Client: The target is the Colicin D immunity protein domain-containing protein from Xanthomonas.

Target sequence: MSFPDQITLDESMKLCLLYFERALRSSVMSPEEIYEEFGAHSGVAWELRQELLCGEALIDWDGMAAEQKIAVSRFISILKDMPLSAFSGEGLKDLLDPSWDIFRESANSFMIKDDMEGAG

Starting minibinder: SLDLVVIYISRKGIRITIKDREGNRTAKEYEHEEIDDLEELKEVAKEVIEEFKEEGYEVFQVGAFSDPENGIIVVAMLVRKNN

The two are predicted to dock like this:
């Protein structure tokens, strides 16, 4: 027997944030490490992209600080501007696209700032 | 708690990845006969989502994207078992 359990908007957004941050930490690993972590399949780059795009939901969430929303929005823009060659369904080759290097550098900078502001 | 599900659909197959709050990942892969039509691929995605709902999951879709040139549909959603 279970009671109906209603997830609140805040609870779902906190989980979106958790999954976004975890994907961001994965994105700064080497292409080979990312490939293996995501199951070494042809769609790894797409899978990583979709996990990162969990952050898109956060842009409209009042529970996230305005400067974090700006940073997330920037990541979403970077992902959407990346060439389709970075997401061609070719597995590791997608992750070797230079656009992922640019993303990775930005992600490292964001995670350092987020760690400093993530308390509370 | 909610698990993160990513559904990757290509012209020849489906991969469903489920990641829980602890970071444990499981995946299921299915093959299908080649589908070149993006609208049919979208219907496959809807069917997968409906299967989760029929199994008793509550589903919160957080993103859906398509690549018409490569014939790829990707859906991200949070799911919760209701039992």
């Amino acid at each position: 027997m279970s009671f109906p359990d209603q997830i609140t908007l805040d609870e779902s957004m906190k989980l979106c944030l958790l999954y976004f941050e975890r994907a961001l930490r994965s994105s700064v690993m080497s292409p080979e490490e990312i490939y293996e972590e995501f199951g070494a399949h042809s769609g790894v780059a797409w899978e990583l992209r979709q996990e990162l795009l969990c952050g898109e939901a956060l842009i409209d969430w009042d529970g996230m600080a305005a400067e974090q929303k700006i940073a997330v929005s920037r990541f979403i823009s970077i992902l959407k501007d990346m060439p389709l060659s970075a997401f061609s369904g070719e597995g590791l080759k997608d992750l070797l696209d230079p656009s992922w290097d640019i993303f990775r550098e930005s992600a490292n900078s964001f995670m350092i700032k987020d760690d400093m502001e993530g308390a509370g | 708690s909610l698990d993160l599900v990513v559904i990757y659909i290509s012209r020849k197959g489906i991969r469903i990845t489920i990641k829980d709050r602890e970071g444990n990942r499981t995946a299921k892969e299915y093959e299908h006969e080649e589908i070149d039509d993006l609208e049919e691929l979208k219907e496959v995605a809807k069917e997968v989502i409906e299967e989760f709902k029929e199994e008793g999951y509550e589903v919160f879709q957080v993103g859906a994207f398509s690549d018409p040139e490569n014939g790829i549909i990707v859906v991200a959603m949070l799911v919760r078992k209701n039992n």

Consultant: Every structure and outcome here comes from a computational prediction, and binding has not been measured.

Client: What does Y8→L/D20→Y/L78→F do for the binder?

Consultant: It is predicted to boost binding, so this variant becomes the parent sequence, the basis for further swaps. L8 sits against the target's G43 and W46, as the tyrosine did, and position 20 keeps its backbone hydrogen bond to target R22. F78 reaches target L15 and C16 as well as Y19. The larger ring may cover that nonpolar patch better, but the three swaps share the result.

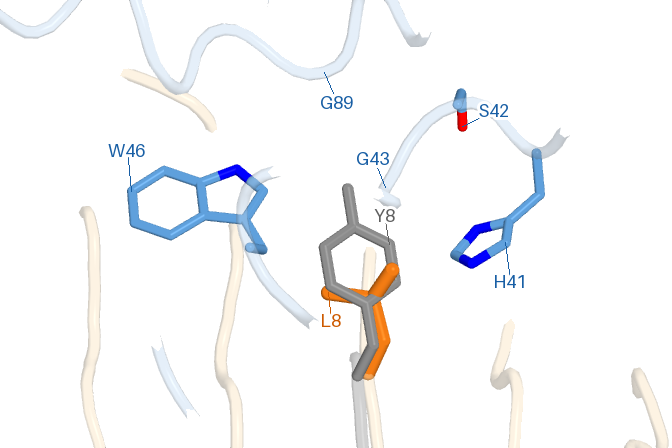
Binder swap Y8→L near target G43 and W46, with the old side chain gray, the new one orange and target residues blue. These views use one predicted model apiece and draw its polar contacts as dashes; the text follows the consensus of the predictions, so the two can differ.

Client: How about R25→N/F60→I?

Consultant: That variant ranks far lower, and its placement on the target is uncertain. In the parent sequence, R25 lies against target F38 and hydrogen-bonds to its backbone, while F60 touches target F3. Smaller side chains could give up either contact, and asparagine also removes a positive charge near an acidic patch.

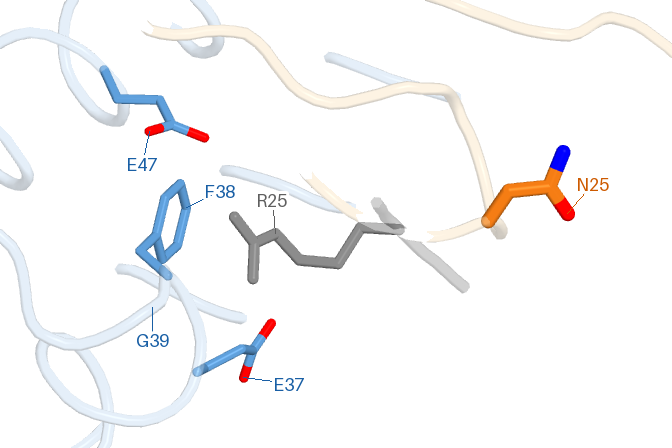
R25→N, laid onto the parent's pose, near target E37, F38 and E47.

Client: And D67→H alone?

Consultant: The calculation disfavors it. The aspartate only grazes target W46, L84 and F87, and the histidine makes no lasting contact. Binder R21 even gains a contact with target L18, so the contacts do not readily explain the drop.

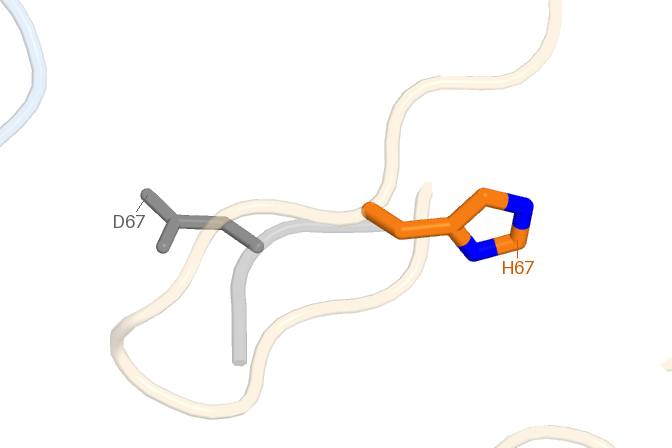
D67→H, with the old binder laid onto the new pose and no target residue close enough to draw.

Client: What happens with R21→M/F60→L?

Consultant: Predicted binding falls sharply, with no reliable bound arrangement. The parent's R21, in a loop, rests on target L15 and makes backbone hydrogen bonds to Y19 and R22. Methionine could in principle keep such bonds, and leucine might fit target F3 less well than F60 does, but the cause is unresolved.

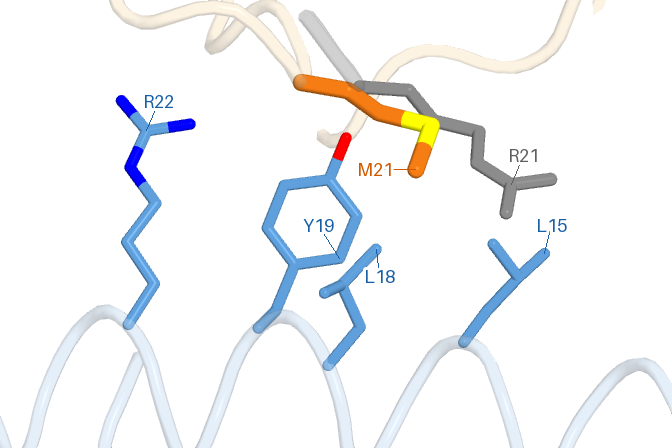
R21→M beside target L15, L18, Y19 and R22.

Client: Where does D3→S/F65→E/D67→H land?

Consultant: It ranks lower than the parent sequence. Position 3 skims target Y19 either way. F65, on the fifth strand, lies against target W46 and R49; E65 keeps W46, forms a salt bridge with R49 and hydrogen-bonds to Q50. H67 now bonds to the target backbone at L84 and F87. However, binder T17, N70 and I72 lose their packing against target E47, S88 and W46, respectively. New hydrogen bonds need not add up to a better interface.

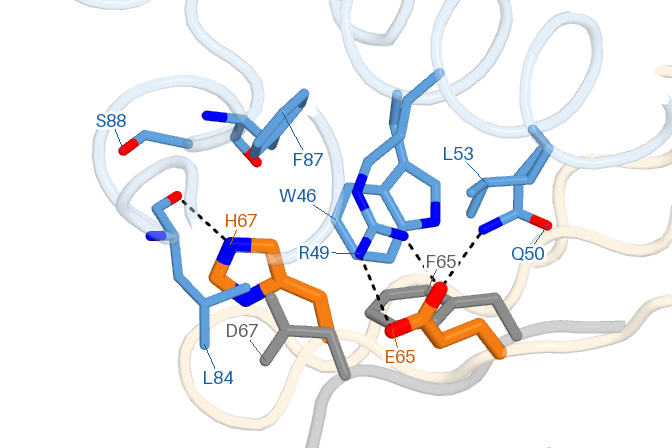
F65→E and D67→H among target W46, R49, Q50, L84 and F87.

Client: What about E58→V/F65→E?

Consultant: This pair is strongly favored by the calculation and becomes the parent sequence. E65 again pairs with target R49 and hydrogen-bonds to Q50, this time keeping the packing against both W46 and R49. Position 58 gives up a faint contact with target Q6, and binder T17 gains a hydrogen bond to target E47. Glutamate plausibly suits position 65 because its carbon stem can pack while its tip meets the arginine's charge. Still, it also appears in the previous variant, so the accompanying swaps matter.

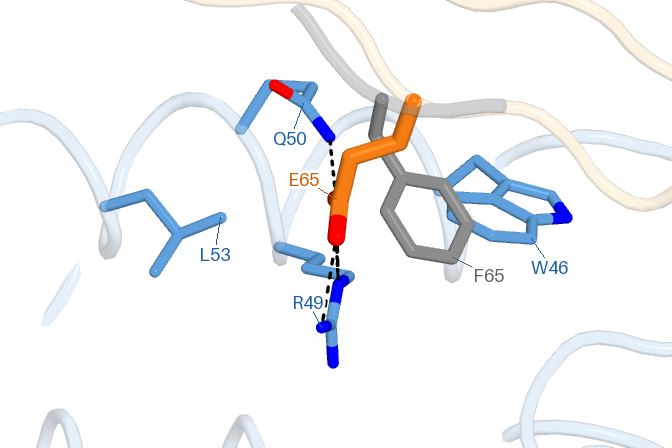
F65→E facing target W46, R49, Q50 and L53.

Client: From there, how does D3→F/R21→F/R25→V fare?

Consultant: It is predicted to diminish binding greatly. Position 3 still only brushes target Y19. F21 keeps the arginine's packing against target L15 and L18 but loses the backbone bond to R22. V25 no longer reaches target F38, and binder F60 slips off target I7. Any of these losses could contribute.

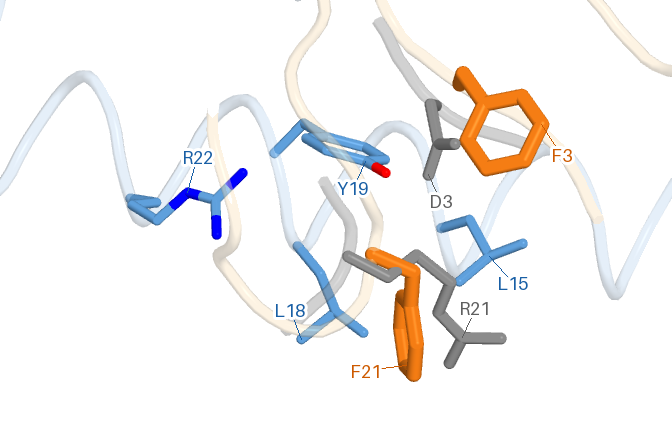
R21→F and D3→F with target L15, L18, Y19 and R22.

Client: And T17→E/R25→T?

Consultant: The variant ranks much lower, and the model cannot place it with confidence. In the parent sequence, T17 on the second strand hydrogen-bonds to target E47, and R25 on the third leans on target F38. Adding a negative charge and removing a positive one probably creates repulsion near the target's E47 and E51.

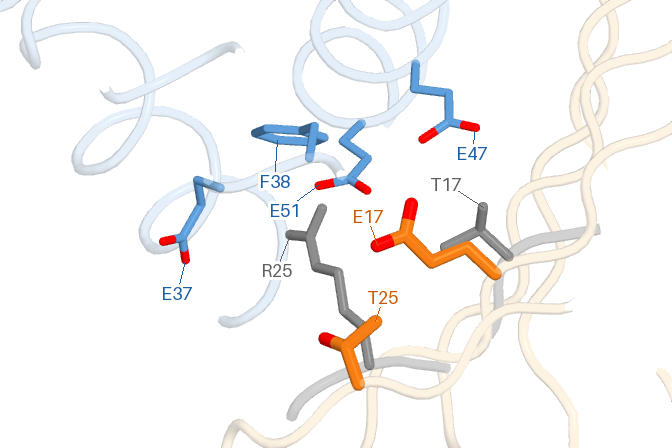
T17→E and R25→T near target E37, F38, E47 and E51.

Client: What is the effect of R15→I?

Consultant: The ranking is essentially unchanged, and the parent sequence keeps R15. Isoleucine still lies against target H41 but cannot make the arginine's hydrogen bond. Elsewhere, binder K19 and R80 gain contacts with target Y19 and P4, while binder L4 loses target C54. The bond to H41 appears dispensable, or is offset by those shifts.

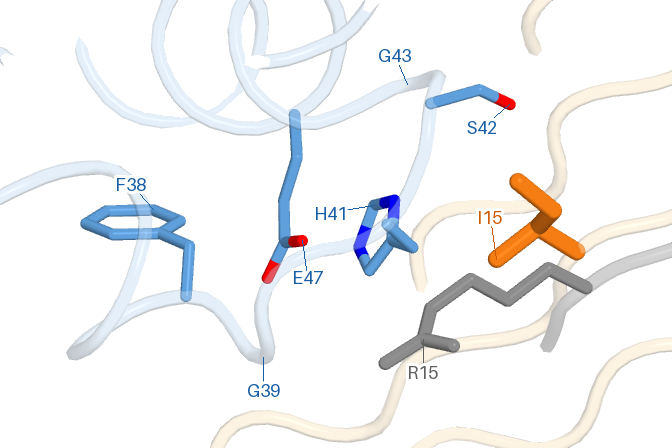
R15→I beside target H41, with F38 and E47 nearby.

Client: How does R15→L/E65→K/V74→T compare?

Consultant: It is heavily disfavored, and no dependable complex emerges. Lysine puts a positive charge where E65 pairs with target R49, so repulsion is a likely factor. Threonine adds a hydroxyl where V74 nestles against target W46 and Q50. Given the tolerance for isoleucine at 15, leucine there seems the weakest suspect, though nothing is isolated here.

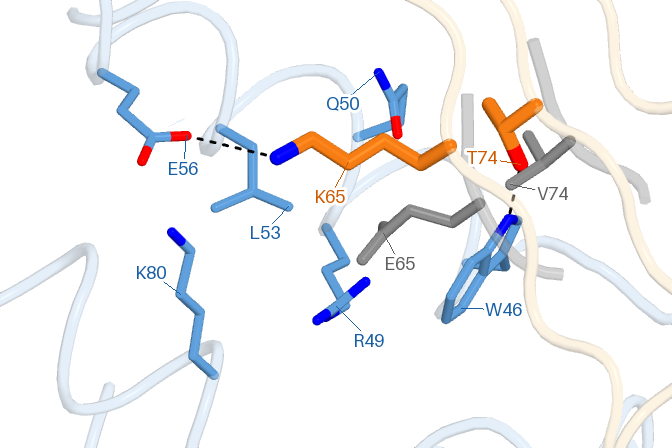
E65→K and V74→T near target W46, R49 and Q50.

Client: What about R25→E by itself?

Consultant: The calculation predicts a large loss of binding. The arginine's contact with target F38 disappears, and glutamate finds no steady partner. As a single swap, this ties the loss to position 25. Target E37, E47 and E51 lie nearby, so a long, positive side chain probably suits the site in both reach and charge.

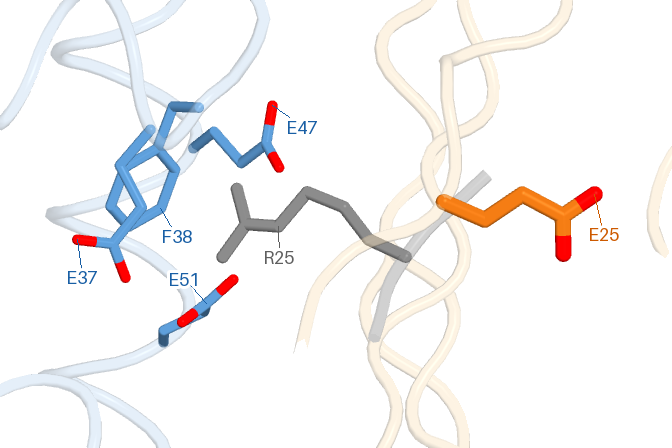
R25→E among target E37, F38, E47 and E51.

Client: And D3→P/L4→Q/E65→R?

Consultant: That ranks far below the parent sequence, with no trustworthy pose to inspect. Each swap has a plausible cost. Proline can distort the first strand, glutamine makes position 4 polar where leucine fits against target Y19, E51 and C54, and arginine at 65 would face the like charge of target R49.

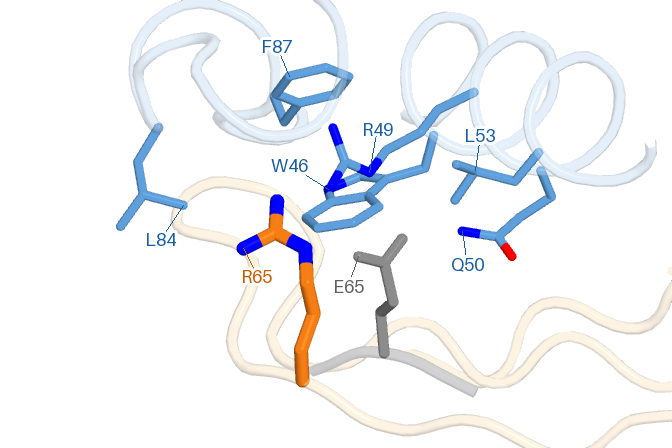
E65→R, laid onto the parent's pose, near target W46, R49 and Q50.

Client: What does E65→Y do alone?

Consultant: It is strongly disfavored. Tyrosine still touches target R49, but the salt bridge, the hydrogen bond to Q50 and the packing against W46 all go. This isolates position 65 and suggests that an aromatic ring is a poor substitute for glutamate's combination of charge and fit.

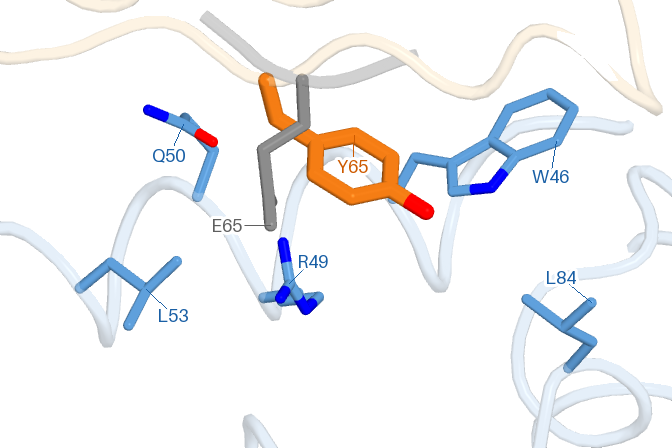
E65→Y beside target W46, R49 and Q50.

Client: How about V6→Y/R21→Y/E65→D?

Consultant: Binding is predicted to weaken greatly, and the binder's position is left in doubt. Aspartate keeps the charge at 65 but may be too short to engage both R49 and Q50 on the target. Tyrosine might crowd the spot where V6 meets target E47 and Q50, or disturb the R21 loop beside target L15 and L18. These possibilities cannot be separated.

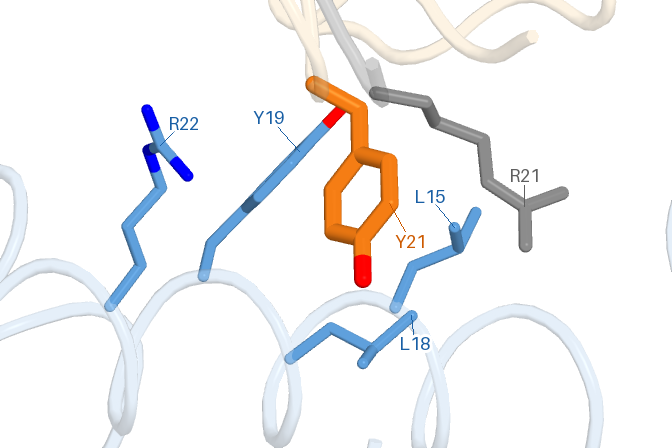
R21→Y near target L15, L18, Y19 and R22.

Client: Where does L2→R/D3→L/E65→I rank?

Consultant: Far lower, without a convincing docked structure. The parent's L2 sits on the target's nonpolar I7 and L15, an unlikely home for a charge, while D3 is marginal to the interface. Isoleucine at 65 can form neither the salt bridge to target R49 nor the hydrogen bond to Q50.

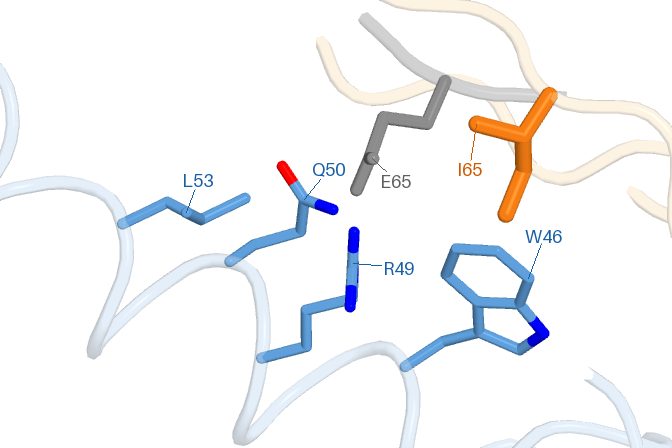
E65→I, laid onto the parent's pose, with target W46, R49, Q50 and L53.

Client: And Y20→D?

Consultant: This return to the starting residue ranks higher and is carried forward. Position 20 keeps its backbone hydrogen bond to target R22 and adds one to Y19. Because these are backbone contacts, aspartate may act through local shape, or through its charge near R22. The result also suggests that the first variant's gain comes from its other swaps.

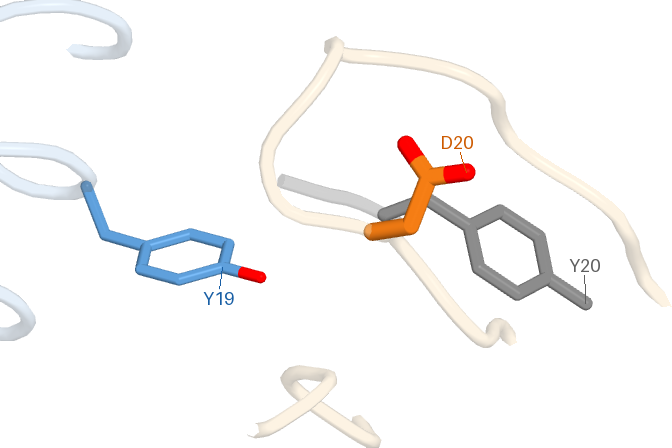
Y20→D near target Y19.

Client: Which design is best overall?

Consultant: The one carrying Y8→L/E58→V/F65→E/L78→F, which ranks far above the start.

Final sequence: SLDLVVILISRKGIRITIKDREGNRTAKEYEHEEIDDLEELKEVAKEVIEEFKEEGYVVFQVGAESDPENGIIVVAMFVRKNN

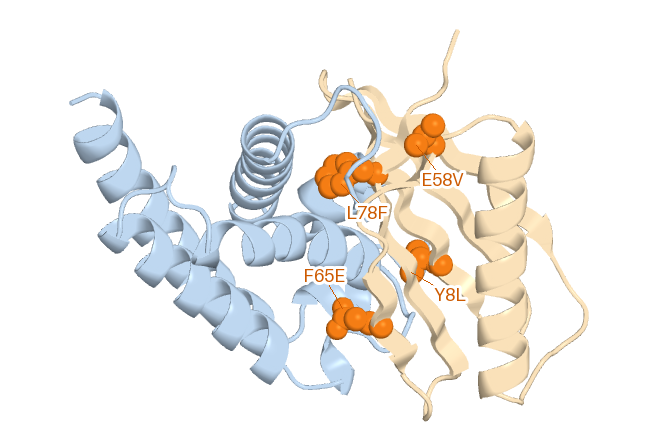
The final complex, with the target pale blue, the binder pale orange and side chains that differ from the start as orange spheres.

Client: So what does this target want from a binder?

Consultant: The predictions most clearly favor two charged binder residues, each supported by a single swap. Glutamate at 65 pairs with target R49, bonds to Q50 and packs against W46. Arginine at 25 lies on target F38 and, in the final design, forms salt bridges with E47 and E51. Binder T17 and K19 meet those same acids with a hydroxyl and a positive charge.

Around them, the favored design uses nonpolar side chains, though their individual worth is less certain. Binder L2 covers target I7 and L15, V58 and F60 meet target P4, and L4 and F78 rest on target Y19 and C54. Binder L8, I72 and V74 gather around target W46, and the compact V6 fits against target E47 and Q50. The calculation also prefers aspartate to tyrosine at binder position 20, which joins R21 in backbone bonds to target Y19 and R22. Position 15 accepts arginine or isoleucine.

The predictions argue directly against glutamate at 25, tyrosine at 65 and histidine at 67. More tentatively, from combined swaps, they disfavor a positive charge at 65, an acid at 17, short side chains at 25, polar residues at 2, 4 or 74, and replacing R21 or F60.